Side-chain edits in a nanobody designed against TsaE

The target was the bacterial tRNA threonylcarbamoyladenosine biosynthesis protein TsaE.

Target sequence: MRYRLRKRTESPQETQKFGEELAPGLGPGTVVAFFGELGSGKTCLIQGICRGLGVVEPVTSPAFVIINEYQGRLPVYHFDLYRIKSLFELYELGCEEYFYGSGVCLIEWAEKAGDLLPEDSLRVSLRRLAENVREIAVNGNVDIGPYTA

Starting nanobody, numbered sequentially along the chain: DVQLVESGGGLVQPGGSLRLSCAASGFTFSSYNMSWFRQAPGKEREFIGAILYIFGETYYAVSEKGRFTISRDNSKNTLYLQMNSLRPEDTAVYYCAATWNLNRLGSTEIYAYWGQGTLVTVSS

Predicted starting complex, target first:
């Protein structure tokens, strides 16, 4: 069972601020899977999250290297799976050491991870509604029956 | 140094109401998700509901069917449980708990801090 937080943002600054607000809920061993089309704001939200975790380096998409590593109050592992060719390639990069480790994993294009994605990953979907408007949905697990908000 | 202290329990007749409080100290209350659990004699701890640190979003176990309301006051570091239409089967020790984790909110193992509990007895 999953719960759902929804936020509409109307600028890149608001998207980054929402990322900062999520950061306290992301501690050791957290895997966050990001879903959404190109230009939906995944990297922008991740920049806000990293700032909230205390990362001081510029945060950019790890295009060709697939994984960027940062240090905040915890190790932060930023994945971009857009260019990955197979689940085997992801496995050979050692994804299990990251996903089941003690850092925070932030995974763009997480649908590419298939069954390698931990079942209890926090799932974040982004949708572009207009040039500067995003709808962001955060879906977390609840281990009990259906709930009401 | 961390403390969660429940209060407001007691004896109440069926159909009555109680408001429980959980006073928190020793951590940054506004950054934690807060939950209520209960444990009836001879049973496992049962999730009642949670209120997230973000937006004050609330989630409830299905069995409560809208009788219970969770709220928080970050300026007072206090979590509340309003219980209405109480039944004898609501008799239990009620616990508050805190976790930073946004996932698995119904699972006791993710909660870093627990209160000592307050007894609620619903009986004629």
């Amino acid at each position: 069972m999953r719960y759902r937080l929804r936020k509409r943002t109307e600028s890149p600054q608001e998207t980054q601020k929402f990322g900062e607000e999520l950061a306290p809920g992301l501690g050791p061993g957290t895997v966050v899977a990001f879903f959404g089309e190109l230009g939906s704001g995944k990297t922008c939200l991740i920049q806000g999250i990293c700032r909230g975790l205390g990362v001081v380096e510029p945060v950019t998409s790890p295009a060709f290297v697939i994984i960027n590593e940062y240090q905040g109050r915890l190790p932060v592992y930023h994945f971009d799976l857009y260019r990955i060719k197979s689940l085997f390639e992801l496995y050979e990069l050692g994804c299990e050491e990251y996903f089941y480790g003690s850092g925070v994993c932030l995974i763009e294009w997480a649908e590419k991870a298939g069954d390698l994605l931990p079942e209890d990953s926090l799932r974040v979907s982004l949708r572009r509604l207009a040039e500067n408007v995003r709808e962001i949905a955060v879906n977390g697990n609840v281990d009990i029956g259906p709930y009401t908000a | 140094d961390v403390q969660l202290v429940e209060s407001g329990g007691g004896l109440v007749q069926p159909g009555g109401s109680l408001r429980l409080s959980c006073a928190a100290s020793g951590f940054t209350f506004s950054s934690y998700n807060m939950s209520w659990f209960r444990q009836a004699p001879g049973k496992e701890r049962e999730f009642i509901g949670a209120i997230l640190y973000i937006f004050g979003e609330t989630y409830y176990a299905v069995s409560e069917k809208g009788r219970f309301t969770i709220s928080r006051d970050n300026s007072k570091n206090t979590l509340y449980l309003q219980m209405n239409s109480l039944r004898p089967e609501d008799t239990a020790v009620y616990y508050c708990a805190a976790t930073w984790n946004l996932n698995r909110l119904g699972s006791t193992e993710i909660y870093a801090y627990w209160g000592q509990g307050t007894l609620v007895t619903v009986s004629s």

All structures and outcomes here were predicted rather than measured, and real binding may differ.

Design 1. The edit F55L replaced a phenylalanine in the nanobody's CDR2 that lay against target K7 and F18. Predicted affinity rose sharply, and this design became the baseline. Leucine kept the same partners, while its binder neighbor I54 lost contact with target L5. The contacts did not explain so large a gain, though a smaller aliphatic group may have fitted better between the strand carrying K7 and the helix carrying F18.

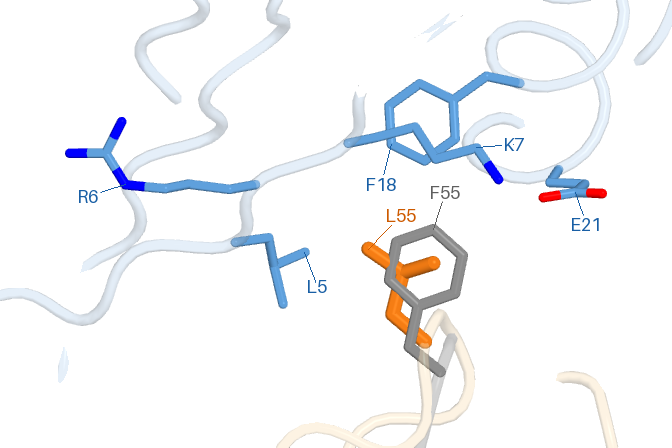
F55L, with the old side chain in gray, the new one in orange, and target L5, R6, K7, F18 and E21 in blue. Throughout, dashed lines are the polar contacts of just the one model drawn; the discussion ignores those that don't recur across predictions.

Design 2. Y53S put a small polar residue in place of a CDR2 tyrosine, which hydrogen-bonded to the backbone of target E21, L22 and G25 and rested on P24 and G25. The design ranked far lower than the baseline and was dropped. No reliable arrangement of the complex emerged. Serine also carries a hydroxyl, but it was probably too short to reach the same backbone groups, and it had no ring to cover the helix.

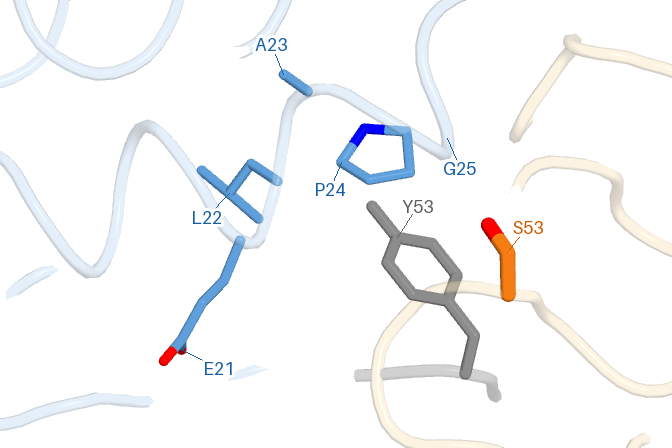
Y53S beside target E21, L22, P24 and G25.

Design 3. Y53R exchanged the same tyrosine, with its hydrogen bonds and packing along target E21 to G25, for a long, positively charged side chain. Predicted affinity fell steeply, so Y53 stayed. The nanobody could not be placed on the target with any certainty. Arginine has reach and donates hydrogen bonds, which suggested that the site also depended on the shape and rigidity of the tyrosine ring.

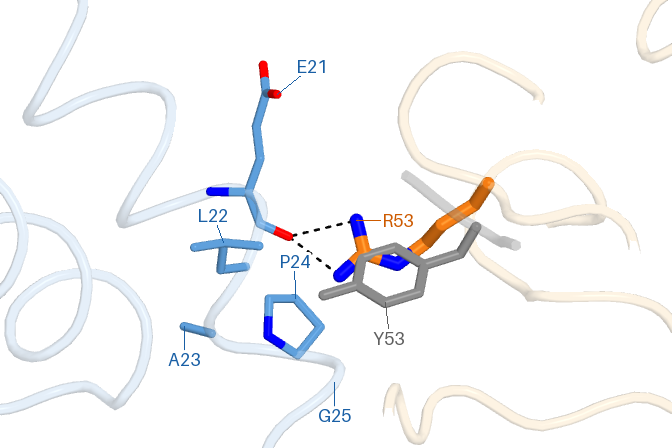
Y53R and the target stretch from E21 to G25.

Design 4. In CDR3, L102W enlarged a leucine that touched target G25 and L122 and hydrogen-bonded through its own backbone to target Y3. This scored far below the baseline and was set aside. The modelled complex was too uncertain to give new contacts. A plausible reading was that the indole needed more room than the target offered there.

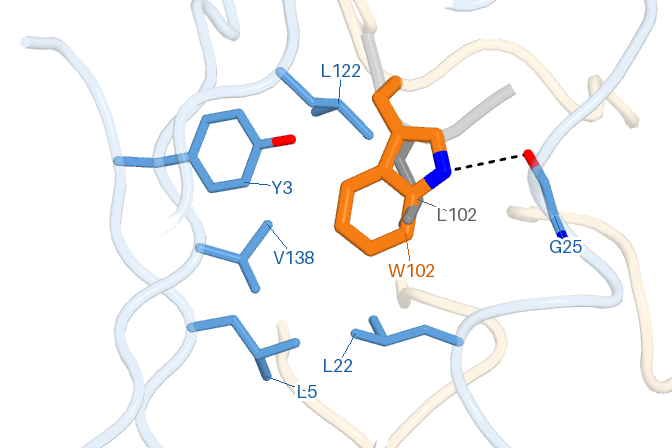
L102W among target Y3, L5, L22, G25, L122 and V138.

Design 5. F29I changed a CDR1 phenylalanine that had no consistent contact with the target. The design ranked higher and became the baseline, now carrying F29I and F55L. Isoleucine also stayed off the interface. Elsewhere, binder L102 gained a main-chain hydrogen bond with the backbone of target G25, while binder F47 lost target I144 and binder W100 lost target L26. The benefit was presumably indirect, perhaps through repacking within the nanobody that adjusted how its loops were presented.

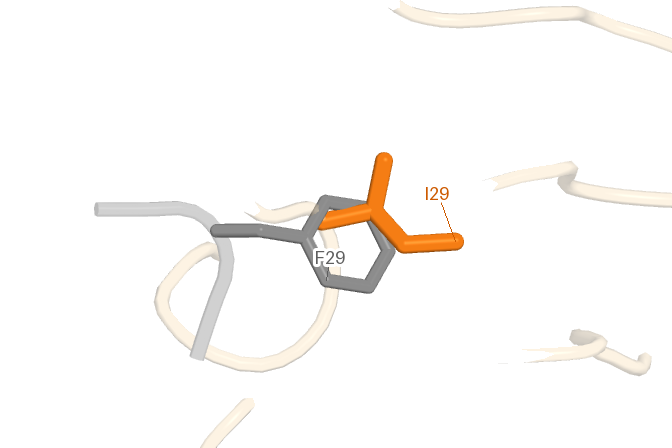
F29I, with no target residue near enough to be drawn.

Design 6. N103Y introduced an aromatic ring at a CDR3 asparagine that hydrogen-bonded to the backbone of target D120 and N141, bonded further to N141, and leaned on L122. Predicted affinity fell a long way, and the edit was not kept. The tyrosine touched target T30 instead, and binder R104 gained a salt bridge with target D120. The ring was probably too bulky for the amide's place, and the new contacts apparently could not replace its hydrogen bonds.

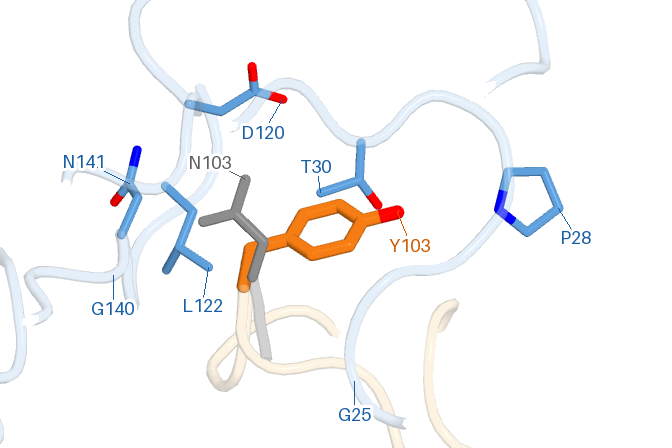
N103Y with target T30, D120, L122 and N141 among the surrounding residues.

Design 7. I54V trimmed one carbon from a CDR2 isoleucine that sat against F18, E21 and L22 on the target helix. It scored about level with the baseline, which retained I54. Valine kept target F18 and L22 and traded E21 for L5, while binder L102 picked up target L22. This hydrophobic patch seemed to accept either beta-branched side chain.

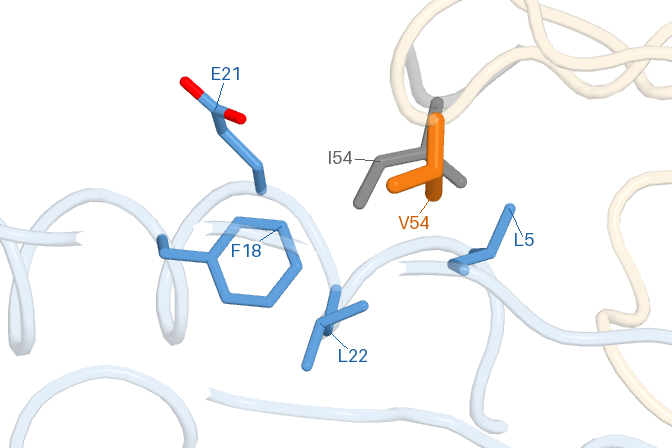
I54V facing target L5, F18, E21 and L22.

Design 8. L102Q placed a polar amide where leucine rested on target G25 and used its main chain to hydrogen-bond with target Y3 and G25. The design ranked much lower and was discarded. The prediction gave no dependable binding geometry. Glutamine could in principle make the same main-chain bonds, so the likely cost lay in burying a polar side chain in largely nonpolar surroundings.

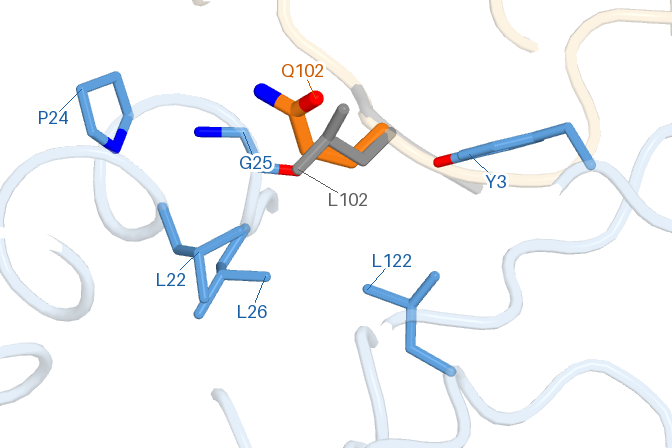
L102Q laid onto the earlier design's pose, with target Y3, L22, P24, G25, L26 and L122.

Design 9. S107T added a methyl group to a CDR3 serine that only grazed target V142. Predicted affinity was essentially unchanged, and the baseline kept serine. Threonine was just as marginal against V142. Binder R104 gained a salt bridge with target D120, and binder L105 a backbone hydrogen bond with target V142, without evident benefit. The position was probably too peripheral for so small a change to matter.

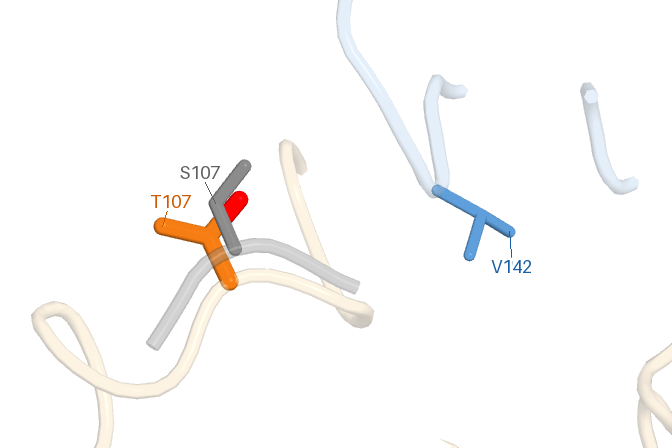
S107T near target V142.

Design 10. L102I moved the branch point of the leucine that lay on target G25, its backbone bonded to target Y3 and G25. The result scored far below the baseline, so leucine remained. No trustworthy pose was available to inspect. Since the two isomers have similar volume and hydrophobicity, shape was the likely cause: branching next to the main chain may have crowded the target or disfavored the loop's conformation.

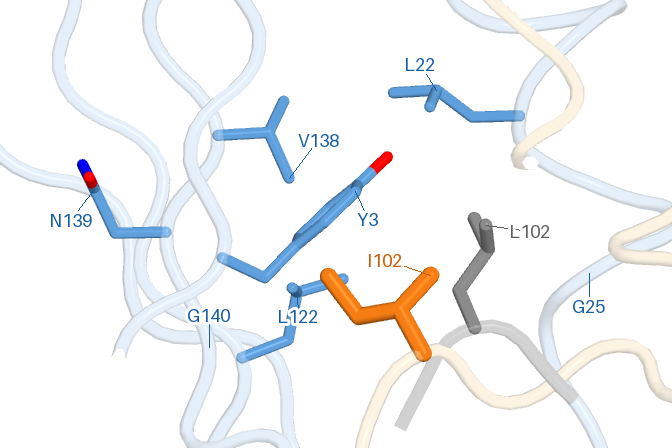
L102I amid target Y3, L22, G25, L122 and V138 to G140.

Design 11. N103K substituted a long cationic chain for the asparagine that linked the backbones of target D120 and N141 and touched L122. Predicted affinity fell heavily, and the baseline stood. Lysine lay against target D120, formed a salt bridge with it and hydrogen-bonded to the backbone of target G29; binder I54 also regained target L5. Pairing the charges seemed a poor exchange for a short amide that tied D120 and N141 together.

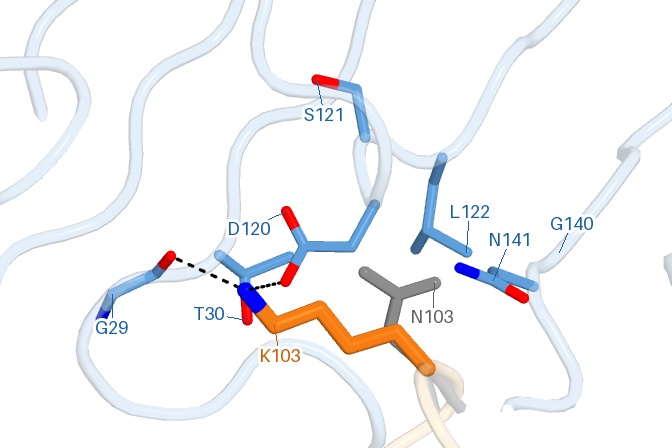
N103K with target G29, T30, D120, L122 and N141.

Design 12. N103H offered a compact polar ring in place of the same amide, which bonded to target D120 and N141 beside L122. It ranked lower and was not carried forward. Histidine only brushed target Y3, D120, L122 and N141. Binder I54 gained target L5, but binder L105 lost its backbone hydrogen bond with target N141. The imidazole probably could not reproduce the amide's geometry, and it appeared to disturb the neighboring part of CDR3 too.

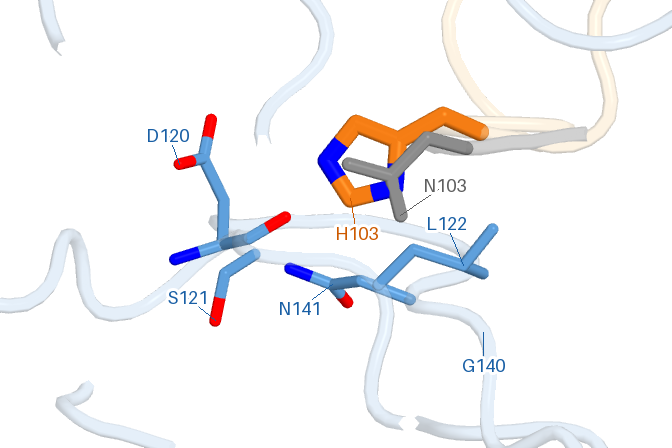
N103H alongside target D120, S121, L122, G140 and N141.

Design 13. Y53R was made again, now on the baseline containing F29I, where the tyrosine still bonded to the backbone of target E21, L22 and G25 and covered P24 and G25. The design scored far below the baseline and was rejected. Arginine retained only the bond to E21. Binder I54 gained target L5 but lost F18 and E21, and binder L55 also lost target F18. The tyrosine therefore seemed to help seat this whole stretch of CDR2 on the helix.

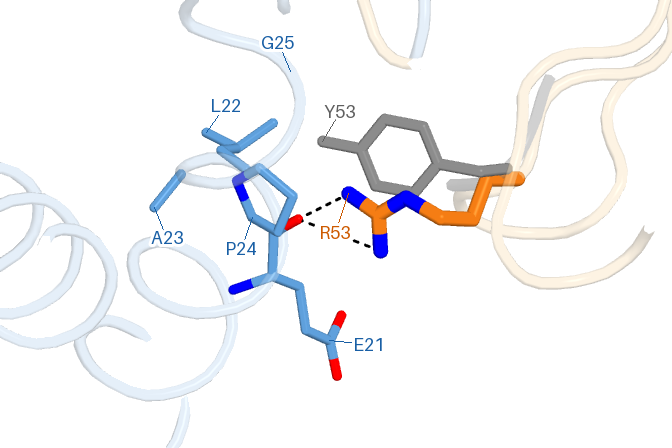
Y53R shown with target E21, L22, A23, P24 and G25.

Design 14. L55W put a large aromatic side chain where the CDR2 leucine met target K7 and F18. Predicted affinity fell, and L55 was retained. Tryptophan reached the same residues, but binder I54 exchanged target F18 for L5, and binder R104 gained a salt bridge with target D120. With leucine ranking above both phenylalanine and tryptophan, the site appeared to prefer a modest aliphatic group to a ring.

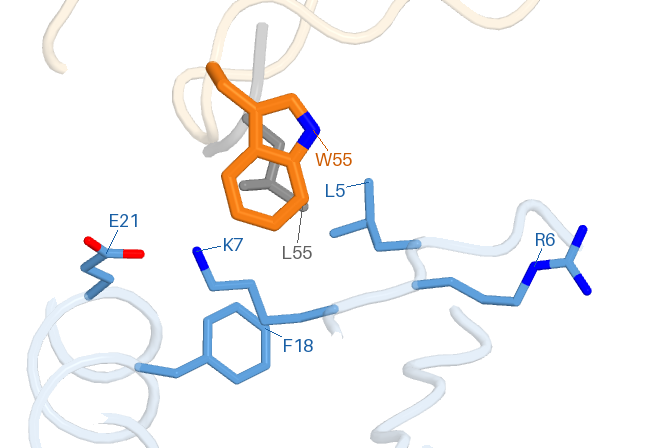
L55W next to target L5, R6, K7, F18 and E21.

Design 15. Y59F removed the hydroxyl from a CDR2 tyrosine that lay against target Y3 and V142. This design scored above the baseline and replaced it, adding Y59F to F29I and F55L. Phenylalanine kept those contacts and also reached target M1. The tyrosine had made no hydrogen bond to the target in the preceding baseline, so a fully nonpolar ring may have settled into this patch with less cost in shedding water.

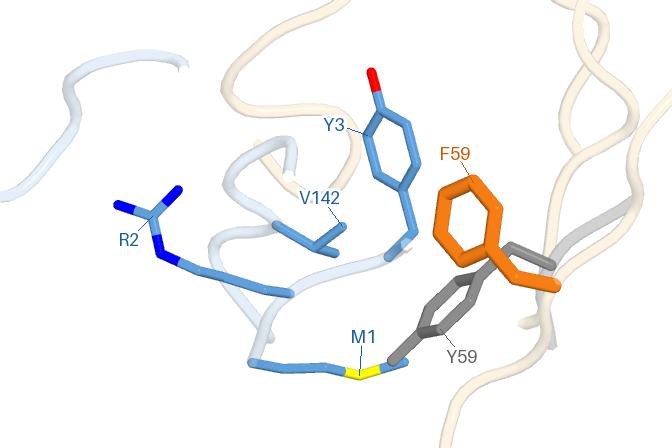
Y59F with target M1, R2, Y3 and V142.

Design 16. L102M swapped in a flexible, unbranched hydrophobic chain for the leucine that touched target G25 and made backbone hydrogen bonds to target Y3 and G25. It ranked far lower, leaving the baseline unchanged. Methionine preserved all those interactions and added packing against target Y3 and L122, so the contacts did not account for the loss. Together with the other edits here, it pointed to a need for leucine's particular shape.

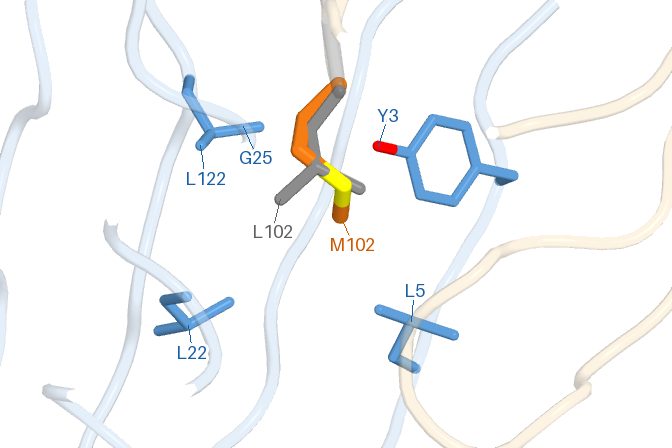
L102M among target Y3, L5, L22, G25 and L122.

Design 17. N103L placed a nonpolar side chain of similar size at the asparagine that bonded to the backbone of target D120 and N141 and rested against L122 and N141. Predicted affinity fell, and asparagine stayed. Leucine touched target D120, S121, L122, G140 and N141 without hydrogen-bonding to them, and binder L105 lost its backbone bond with target N141. Every replacement at this position had given up the amide's bonds, making them the likely source of its value.

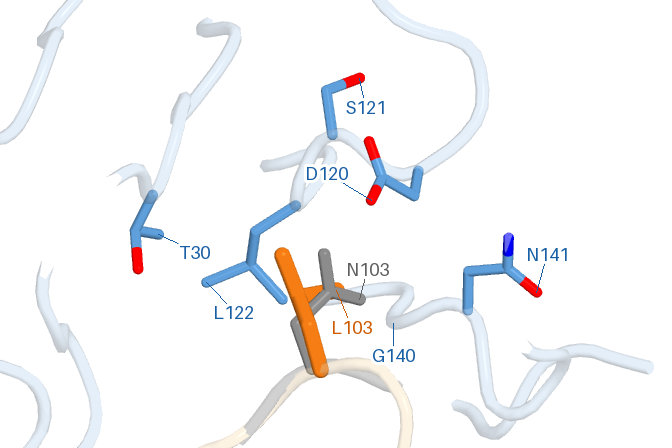
N103L beside target T30, D120, S121, L122, G140 and N141.

Design 18. I54N made a polar residue of the CDR2 isoleucine that contacted target F18, E21 and L22. The design scored far below the baseline and was not adopted. Its position on the target could not be resolved with confidence. As valine had been tolerated, the probable difficulty was an amide facing the nonpolar side chains of F18 and L22.

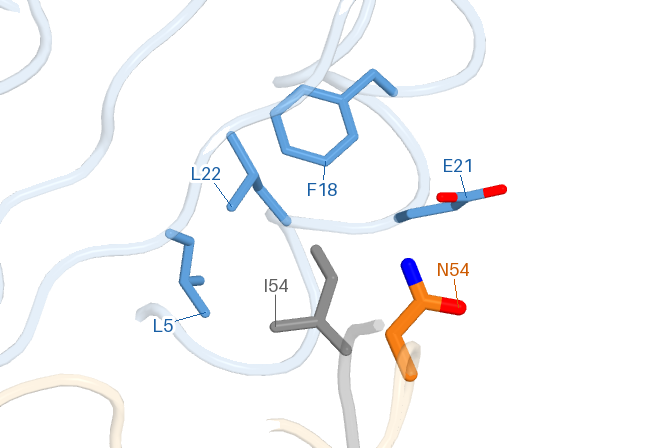
I54N laid onto the earlier design's pose, with target L5, F18, E21 and L22.

The best overall was design 15, which combined F29I, F55L and Y59F. It ranked far higher than the starting nanobody, and its interface was predicted with confidence.

Final sequence: DVQLVESGGGLVQPGGSLRLSCAASGFTISSYNMSWFRQAPGKEREFIGAILYILGETFYAVSEKGRFTISRDNSKNTLYLQMNSLRPEDTAVYYCAATWNLNRLGSTEIYAYWGQGTLVTVSS

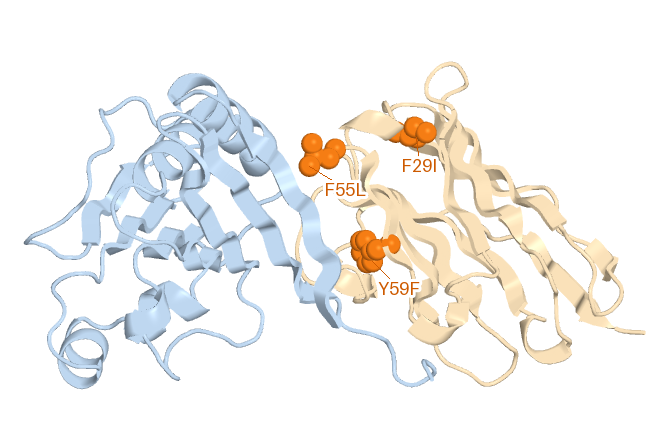
The whole final complex, with the target in pale blue, the binder in pale orange, and the side chains changed by F29I, F55L and Y59F as orange spheres.

Against TsaE, the predictions favored a CDR2 anchored by Y53, which hydrogen-bonded to the backbone of target E21, L22 and G25. Beside it they favored aliphatic side chains facing target F18: isoleucine or valine at binder position 54 and leucine at 55. Phenylalanine at binder position 59 suited the patch formed by target M1, Y3 and V142. In CDR3 they favored leucine specifically at 102, against target G25, and asparagine at 103, bonded to the backbone of target D120 and N141, with the main chain of binder R104 and L105 also holding N141. Away from the interface, isoleucine was preferred to phenylalanine at binder position 29, while 107 accepted serine or threonine.

On the binder, the predictions disfavored serine or arginine at 53, a polar amide at 54, aromatic bulk at 55, and every replacement tried at 102 and 103. Extra packing or a new salt bridge did not make up for losing hydrogen bonds to the target's backbone.